A single glutamate stands out among the lysines of the site studied here, on the large ribosomal subunit protein uL24 from Bacteria candidate phyla. The binder is a nanobody, numbered sequentially along its chain. Every structure and binding outcome described here is a computational prediction, not a measurement.

Target sequence: MFTVIKNTNLKKGDNVAVLAGKDKGKTGKVISVDRKTMRVTVEAINMHTRFEKKHTGKPGQKISFPAPMSASKLILVCPNCAKGTRIGHQILENGKKQRICKKCKKAI

Starting nanobody: QVQLVESGGGLVQAGGSLRLSCAASGFPIKYNLMYWYRQAPGKEREWVAAISSTGSNPEYADSVKGRFTISRDNAKNTVYLQMNSLKPEDTAVYYCYVYRGGGYWGQGTQVTVSA

Predicted complex (target, then binder):
């Protein structure tokens, strides 16, 4: 029913740039990827606040955290050529899949 | 208007140290990863180091690991590269770089390491 975007091949540790929305132009490191929803959590991007309640009678406190965001709003910044790029793949001789930068063709 | 200006390059003997600075203007660096690249004569520009927007996640090319340290001072809108134990193969023009809706390079600063 819902078509998940198949083109997100982002992994934890990737450097990404935000293409749209309130964080447009910011960059950050991927913390986690949820492949079922195609949502990505990026360090210091899409920051939200929640209250954390305490047991000791002290008032709760605000906790700031990066919330998941749509992978469609992100692009990889290639570590080799420094450009925003799509991610391609190649199959190595041992059968393992390796990500490549579609612009410079080097492994990511 | 995004602008990056490198400084601190020069001539130094092997084993010496230099500290490069990159002063940014036109945007606050606190929201972006910042990078150093270098280009030796006759070679392609190569990545040297990167640092996260918060400063907590520095990364280095294998060739400089343990000798170079990238840092940032977001209040001064400046990125640094401390280069220790310099080798002749570190001779290059060093560039500051940011990706922010596109790639932006500084003018570069020459580092020359004599034997």
């Amino acid at each position: 029913m819902f078509t998940v975007i198949k083109n997100t091949n982002l992994k934890k540790g990737d450097n990404v740039a935000v293409l749209a929305g309130k964080d447009k132009g910011k960059t950050g490191k991927v913390i986690s990827v949820d492949r079922k929803t195609m949502r990505v959590t990026v360090e210091a991007i899409n920051m939200h606040t929640r209250f954390e309640k305490k047991h000791t009678g002290k008032p709760g406190q605000k906790i700031s955290f990066p919330a998941p965001m749509s992978a469609s709003k992100l692009i990889l910044v290639c570590p080799n050529c420094a450009k925003g790029t799509r991610i391609g793949h190649q199959i190595l001789e041992n059968g393992k899949k390796q990500r490549i930068c579609k612009k410079c063709k080097k492994a990511i | 208007q995004v602008q990056l200006v490198e400084s601190g390059g020069g001539l130094v003997q092997a084993g010496g140290s230099l500290r490069l600075s990159c002063a940014a203007s036109g945007f606050p660096i606190k929201y972006n990863l910042m990078y150093w690249y270098r280009q030796a004569p006759g070679k392609e520009r190569e990545w040297v180091a990167a640092i996260s927007s918060t400063g907590s996640n520095p990364e280095y090319a294998d060739s400089v690991k343990g000798r170079f340290t990238i840092s940032r001072d977001n209040a001064k809108n400046t990125v640094y590269l401390q280069m220790n134990s310099l080798k002749p193969e570190d001779t290059a023009v060093y560039y500051c770089y940011v990706y922010r809706g596109g790639g932006y390079w500084g003018q570069g600063t020459q580092v020359t390491v004599s034997a």

At the start, the nanobody's CDR1 lies along the target strand from Gly25 to Gly28, while CDR2 meets the glutamate, Glu43, and nearby Lys29. CDR3 and the framework reach the target's Ala17, Val77, Ala82 to Gly84, and Lys106. All swaps are in the nanobody, and each variant is compared with the working design, the best so far.

The first variant, Asn32Phe, replaces a CDR1 residue that hydrogen bonds to the backbone of target Gly25. It is expected to be a stronger binder and becomes the working design. The ring rests against target Lys26, and the nanobody's Ser52 gains a hydrogen bond to Glu43. The larger side chain may seat the loop better.

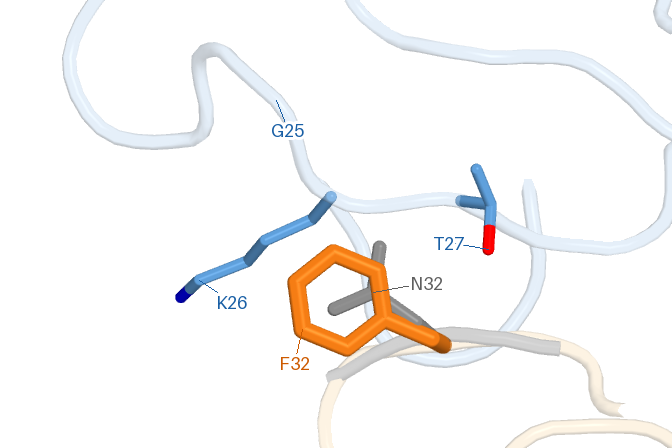
Asn32Phe beside target Gly25, Lys26 and Thr27, with the old side chain gray, the new one orange and target residues blue. Only one of the repeated predictions is pictured each time, with dashes for its possible hydrogen bonds; some don't hold up in repeat predictions, and the text doesn't count them.

Ser52Met and Tyr99Asn are tested together. Ser52 in CDR2 bonds to target Glu43, and Tyr99 in CDR3 covers target Ala17, Val77, Lys83 and Gly84. The pair is predicted to be severely damaging. No reliable binding arrangement emerges, and the lost hydroxyl, the lost ring or both could be responsible.

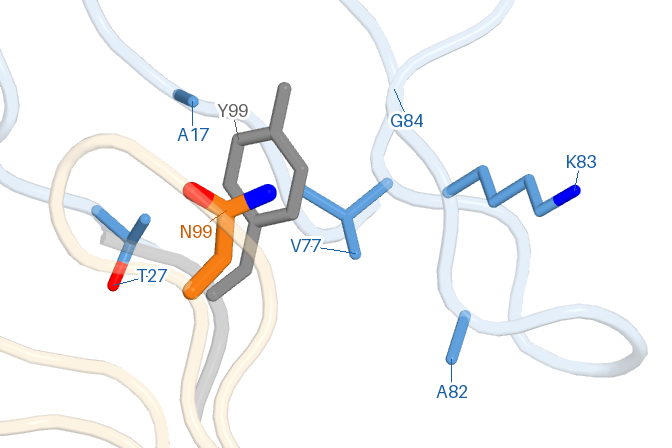
Tyr99Asn, overlaid on the earlier design's pose, near target Ala17, Val77, Lys83 and Gly84.

Another variant combines Tyr99Val with Tyr97His, altering a second CDR3 tyrosine, which lies against target Ala82 and hydrogen bonds to its backbone. It underperforms badly in silico. The nanobody's placement is uncertain, perhaps because shorter side chains cannot span this surface, though the two swaps cannot be separated.

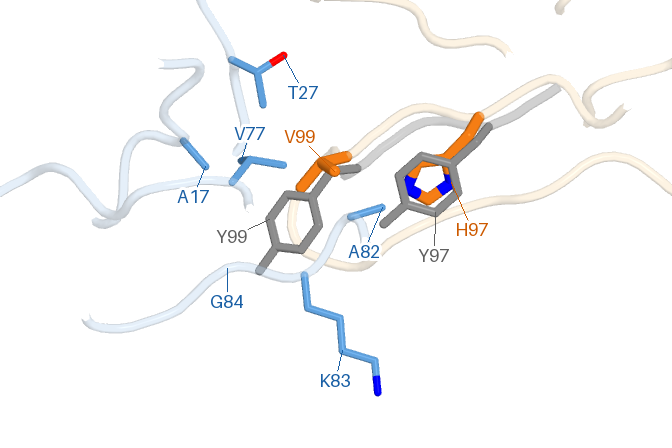
Tyr99Val and Tyr97His with target Ala17, Val77, Ala82 and Lys83.

In CDR2, Ser52His changes the serine bonded to target Glu43, and Asn57Asp changes a residue resting on target Lys29. The result is expected to be a much weaker binder. His52 leans on Lys29 and lacks the bond to Glu43, while Asp57 forms a salt bridge with Lys29. The new charge pair may not repay the lost bond, or the aspartate may sit too near Glu43.

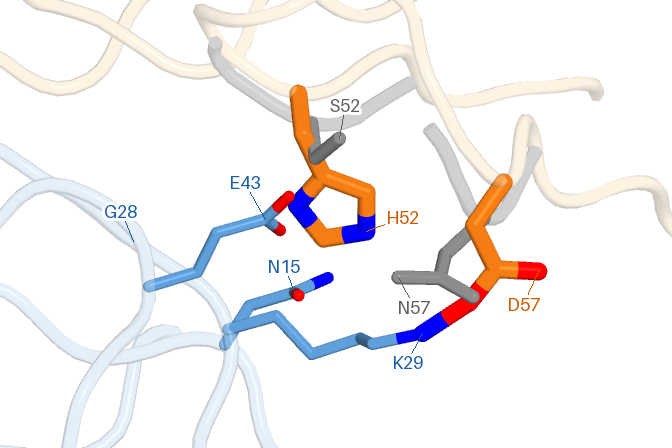
Ser52His and Asn57Asp near target Lys29 and Glu43.

Leu33Gln accompanies Tyr99Lys in the next variant. Leu33 in CDR1 contacts target Asn15, Thr27 and Gly28 and makes a backbone hydrogen bond to Thr27, while Tyr99 covers the patch around target Val77. The combination is predicted to be highly damaging, and the complex cannot be modelled with confidence. Both swaps make contact residues more polar, and the lysine could also be repelled by target Lys83.

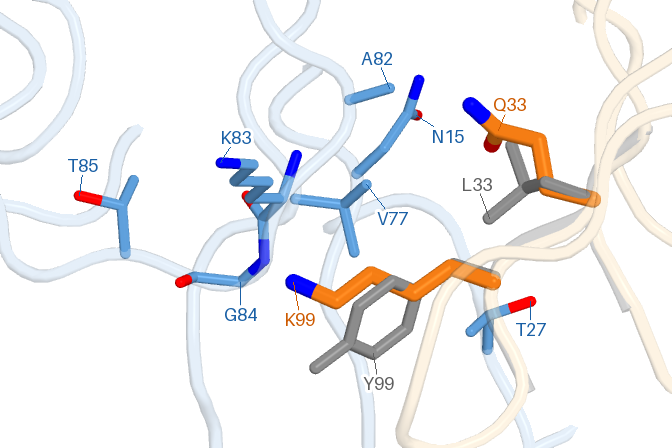
Leu33Gln and Tyr99Lys, overlaid on the earlier design's pose, with target Asn15, Thr27, Val77 and Lys83.

Tyr35Leu alters a CDR1 residue that only grazes target Asn15 and Val77. In silico, it underperforms by a wide margin. Leucine keeps no consistent contact with the target. So small a loss does not explain the result, although the tyrosine might support neighbouring nanobody side chains.

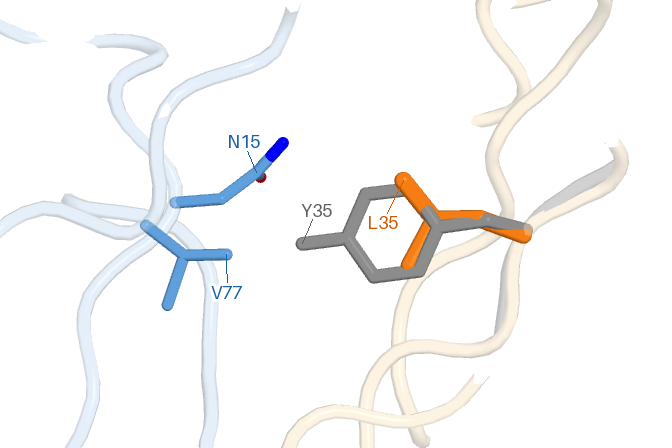
Tyr35Leu with target Asn15 and Val77.

Leu33Glu puts an acid in place of the leucine that meets target Asn15, Thr27 and Gly28. This variant is expected to be a far weaker binder. Glu33 keeps the Asn15 contact and the backbone bond and forms a salt bridge with target Lys29, while the nanobody's Phe32 gains contact with Gly25. The close fit against Thr27 and Gly28 is lost, however, which suggests that nonpolar coverage matters more here than charge pairing.

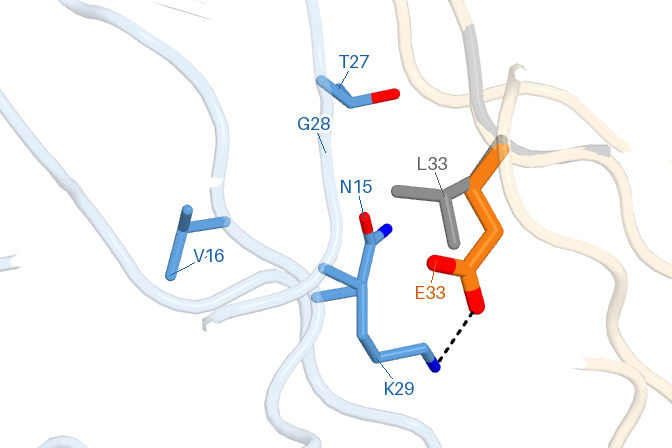
Leu33Glu beside target Asn15, Thr27, Gly28 and Lys29.

Tyr99Ile, on its own, exchanges the ring over target Ala17, Val77, Lys83 and Gly84 for a branched aliphatic group. The swap is predicted to be very damaging. Isoleucine reaches Val77 and Lys83 but misses Ala17 and Gly84. Hydrophobicity alone seems insufficient, probably because a broad, flat ring lies better over these small residues.

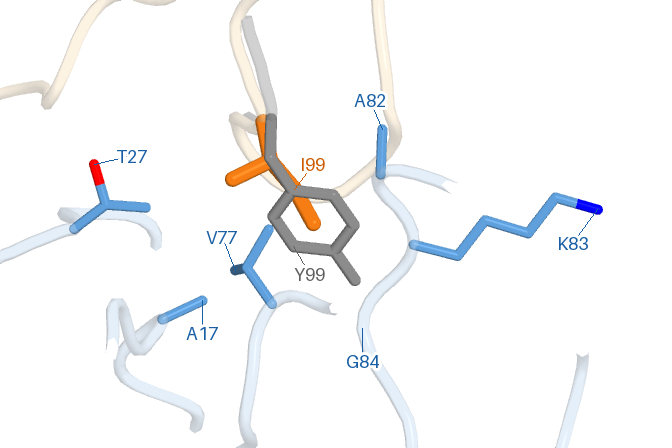
Tyr99Ile with target Ala17, Val77, Lys83 and Gly84.

Leu33Val shortens the side chain on target Asn15, Thr27 and Gly28, and is paired with Ser53Thr, at a CDR2 position that brushes target Thr27 and Ala44. The variant outperforms the working design in silico and replaces it. Val33 preserves the leucine's contacts, and Thr53 also comes lightly against Glu43. Elsewhere, the nanobody's Tyr37 meets target Pro79, and its Glu59 hydrogen bonds to Asn15. The surfaces may settle together more closely, but neither swap can be credited alone.

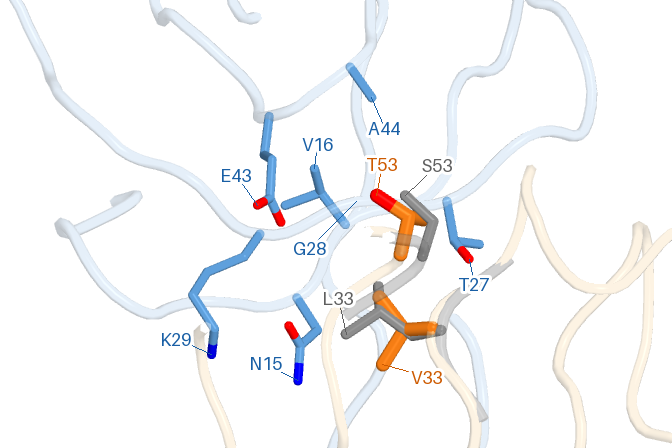
Leu33Val and Ser53Thr with target Asn15, Thr27, Gly28, Glu43 and Ala44.

Tyr99Phe removes the hydroxyl from the ring covering target Ala17, Val77, Lys83 and Gly84. The swap is predicted to be tolerated, with no clear gain, so tyrosine stays. Phenylalanine makes the same contacts, which, set beside the isoleucine result, points to the ring as the useful feature.

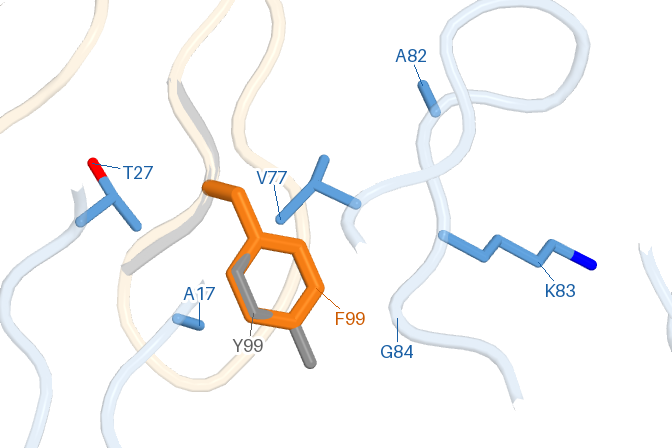
Tyr99Phe with target Ala17, Val77, Lys83 and Gly84.

Phe32Gln replaces the ring resting on target Lys26 with an amide. It performs about equally in silico and is not adopted. Gln32 hydrogen bonds to the backbone of target Gly25, as the original asparagine does, and the bond from nanobody Glu59 to Asn15 disappears. The contact with Lys26 is therefore apparently replaceable.

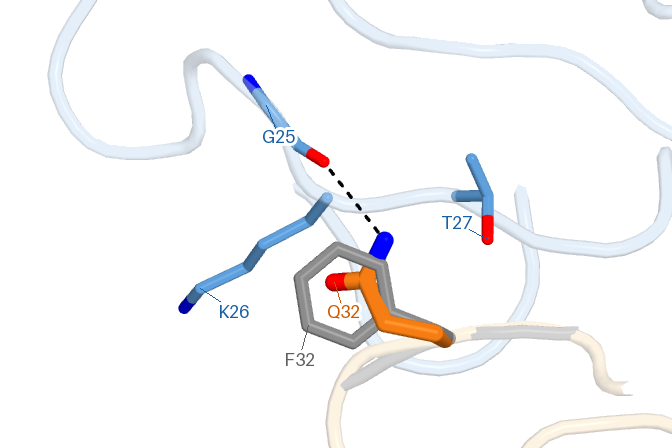
Phe32Gln beside target Gly25, Lys26 and Thr27.

Phe32Ser and Ser52Arg jointly change the residue against target Lys26 and the serine that now touches Lys29 as well as bonding to Glu43. A much weaker binder is expected. No dependable pose is found. Arginine could in principle pair with Glu43, but it may be too bulky or too close to Lys29, and the small serine at position 32 may share the blame.

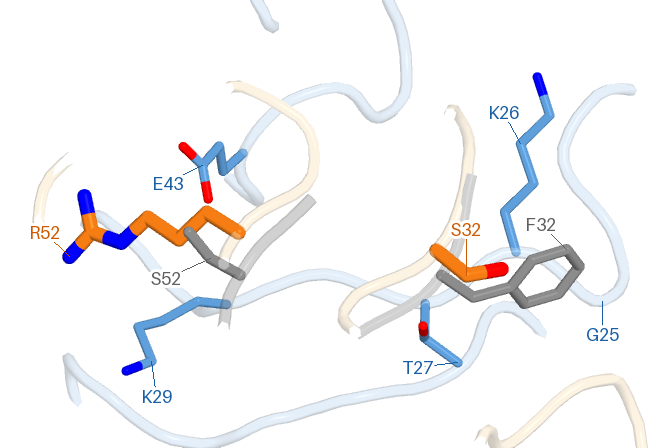
Ser52Arg and Phe32Ser with target Gly25, Lys26, Lys29 and Glu43.

Val33Ala trims the side chain lying on target Asn15, Thr27 and Gly28. The prediction is that this is strongly damaging. Ala33 retains only the backbone bond to Thr27. The nanobody's Asn57 gains a backbone hydrogen bond with Lys29, and its Glu59 loses Asn15. A methyl group is probably too small to fill the space that valine or leucine occupies.

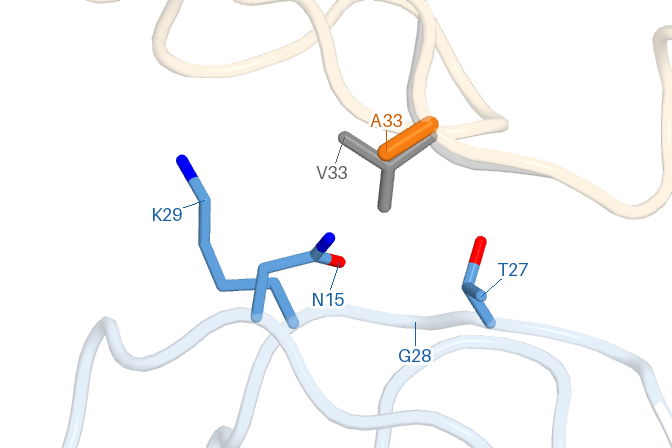
Val33Ala with target Asn15, Thr27, Gly28 and Lys29.

Tyr97Gly removes the side chain that lies against target Ala82 and bonds to its backbone. This variant underperforms heavily in silico. Gly97 makes no lasting contact, and although the nanobody's Tyr37 picks up target Asn80, Phe32 loses Lys26 and Glu59 loses Asn15. These distant changes suggest that the tyrosine helps hold the whole nanobody in position.

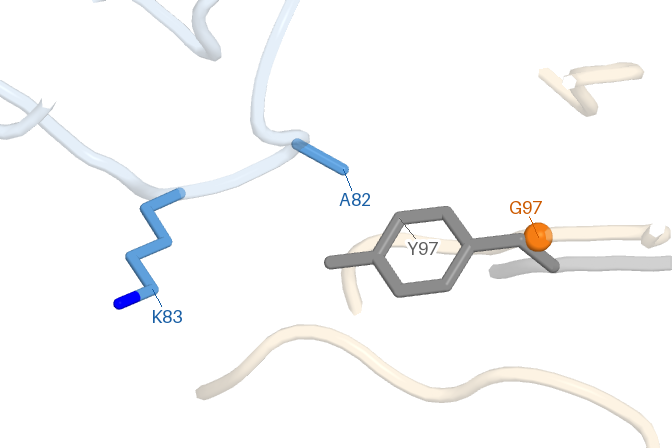
Tyr97Gly near target Ala82 and Lys83.

Thr53Tyr enlarges a residue in light contact with target Thr27, Glu43 and Ala44. It is expected to be a considerably weaker binder. The ring settles on Ala44, but the nanobody's Glu59 no longer bonds to Asn15. Since Phe32Gln loses that bond without penalty, crowding of CDR2 is a likelier cause.

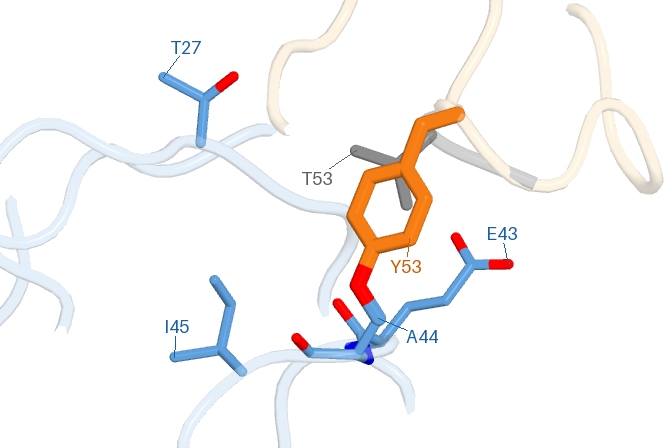
Thr53Tyr with target Thr27, Glu43 and Ala44.

Phe32His places a smaller, more polar ring where phenylalanine meets target Lys26. It is predicted to be tolerated but no better, and phenylalanine is kept. His32 only skims Gly25, Lys26 and Thr27, while the nanobody's Tyr99 gains contact with Thr27. Phenylalanine, glutamine and histidine are all larger than the original asparagine, so size may matter more here than any particular contact.

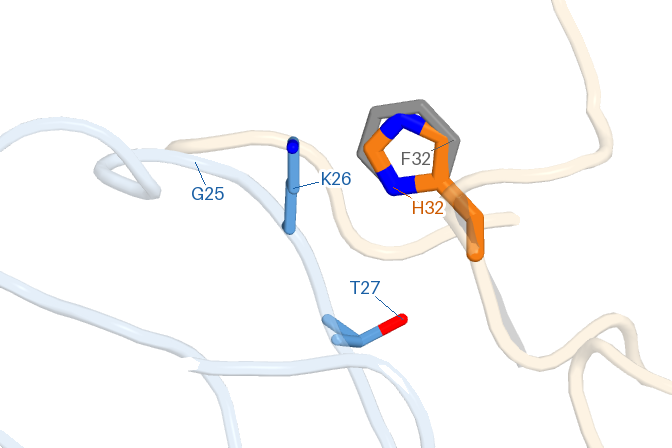
Phe32His beside target Gly25, Lys26 and Thr27.

Tyr31Phe changes a CDR1 residue that leans on target Lys26 and forms a backbone-to-backbone hydrogen bond with Thr27. The variant matches the working design in silico and is not carried forward. Both interactions persist, presumably because neither needs the hydroxyl.

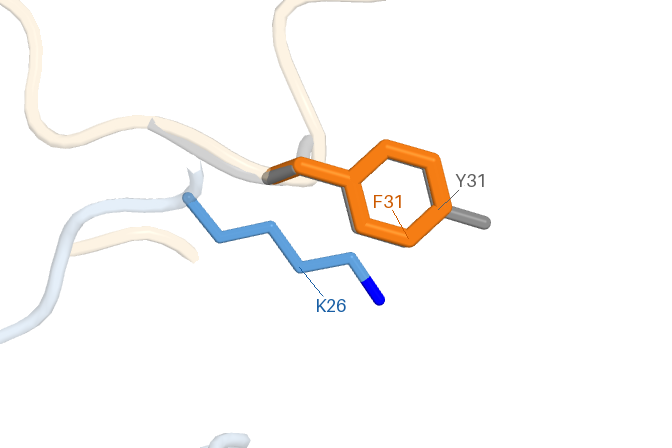
Tyr31Phe with target Lys26.

Glu59Tyr replaces the CDR2 acid that hydrogen bonds to target Asn15 and forms a salt bridge with Lys29. The swap is predicted to be severely damaging. Tyr59 lies against Lys29 and hydrogen bonds to it, and the nanobody's Tyr35 gains contact with Asn15, but Thr54 no longer rests against Glu43. A neutral ring seems a poor substitute for the charge pair at this position.

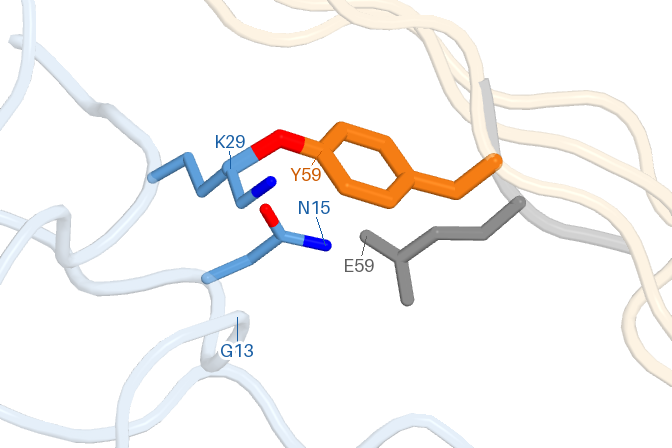
Glu59Tyr with target Gly13, Asn15 and Lys29.

The best design overall carries Asn32Phe, Leu33Val and Ser53Thr. It is expected to be a much stronger binder than the starting nanobody, and its interface is modelled with confidence.

Final nanobody: QVQLVESGGGLVQAGGSLRLSCAASGFPIKYFVMYWYRQAPGKEREWVAAISTTGSNPEYADSVKGRFTISRDNAKNTVYLQMNSLKPEDTAVYYCYVYRGGGYWGQGTQVTVSA

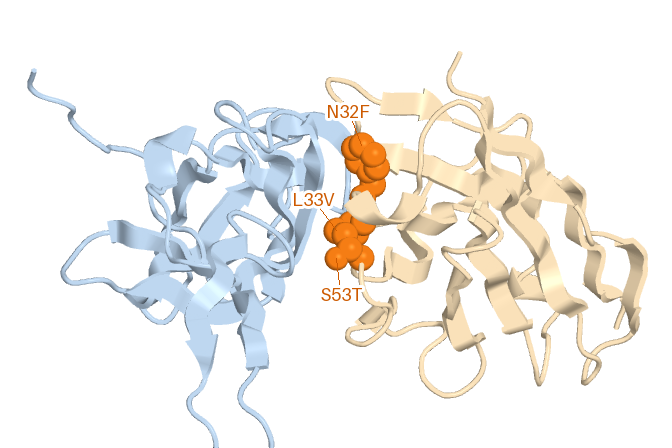
The final complex, with the target pale blue, the nanobody pale orange and side chains that differ from the start shown as orange spheres.

For this target, the predictions favor aromatic rings in CDR3: tyrosine at nanobody position 97 for target Ala82, and tyrosine or phenylalanine at 99 for the patch around target Val77. In CDR1 they favor backbone bonds to target Thr27, either of those rings at 31, a medium-sized nonpolar residue such as valine or leucine at 33, and tyrosine at 35. Position 32 is more permissive, accepting phenylalanine, glutamine or histidine.

In CDR2, the predictions favor a small residue at 53 and glutamate at 59 opposite target Lys29. The nanobody's Ser52, Thr54 and Ser56 all hydrogen bond to target Glu43, and larger residues at 52 fare poorly, though only ever tested alongside other swaps. Framework Tyr37 and Trp105 against target Ala82, and Glu44 paired with target Lys106, complete the modelled interface but are untested. The changes to avoid are removing the rings at 35, 97 or 99, adding bulk at 53, neutralising 59, and placing alanine or an acid at 33, even when a new salt bridge results.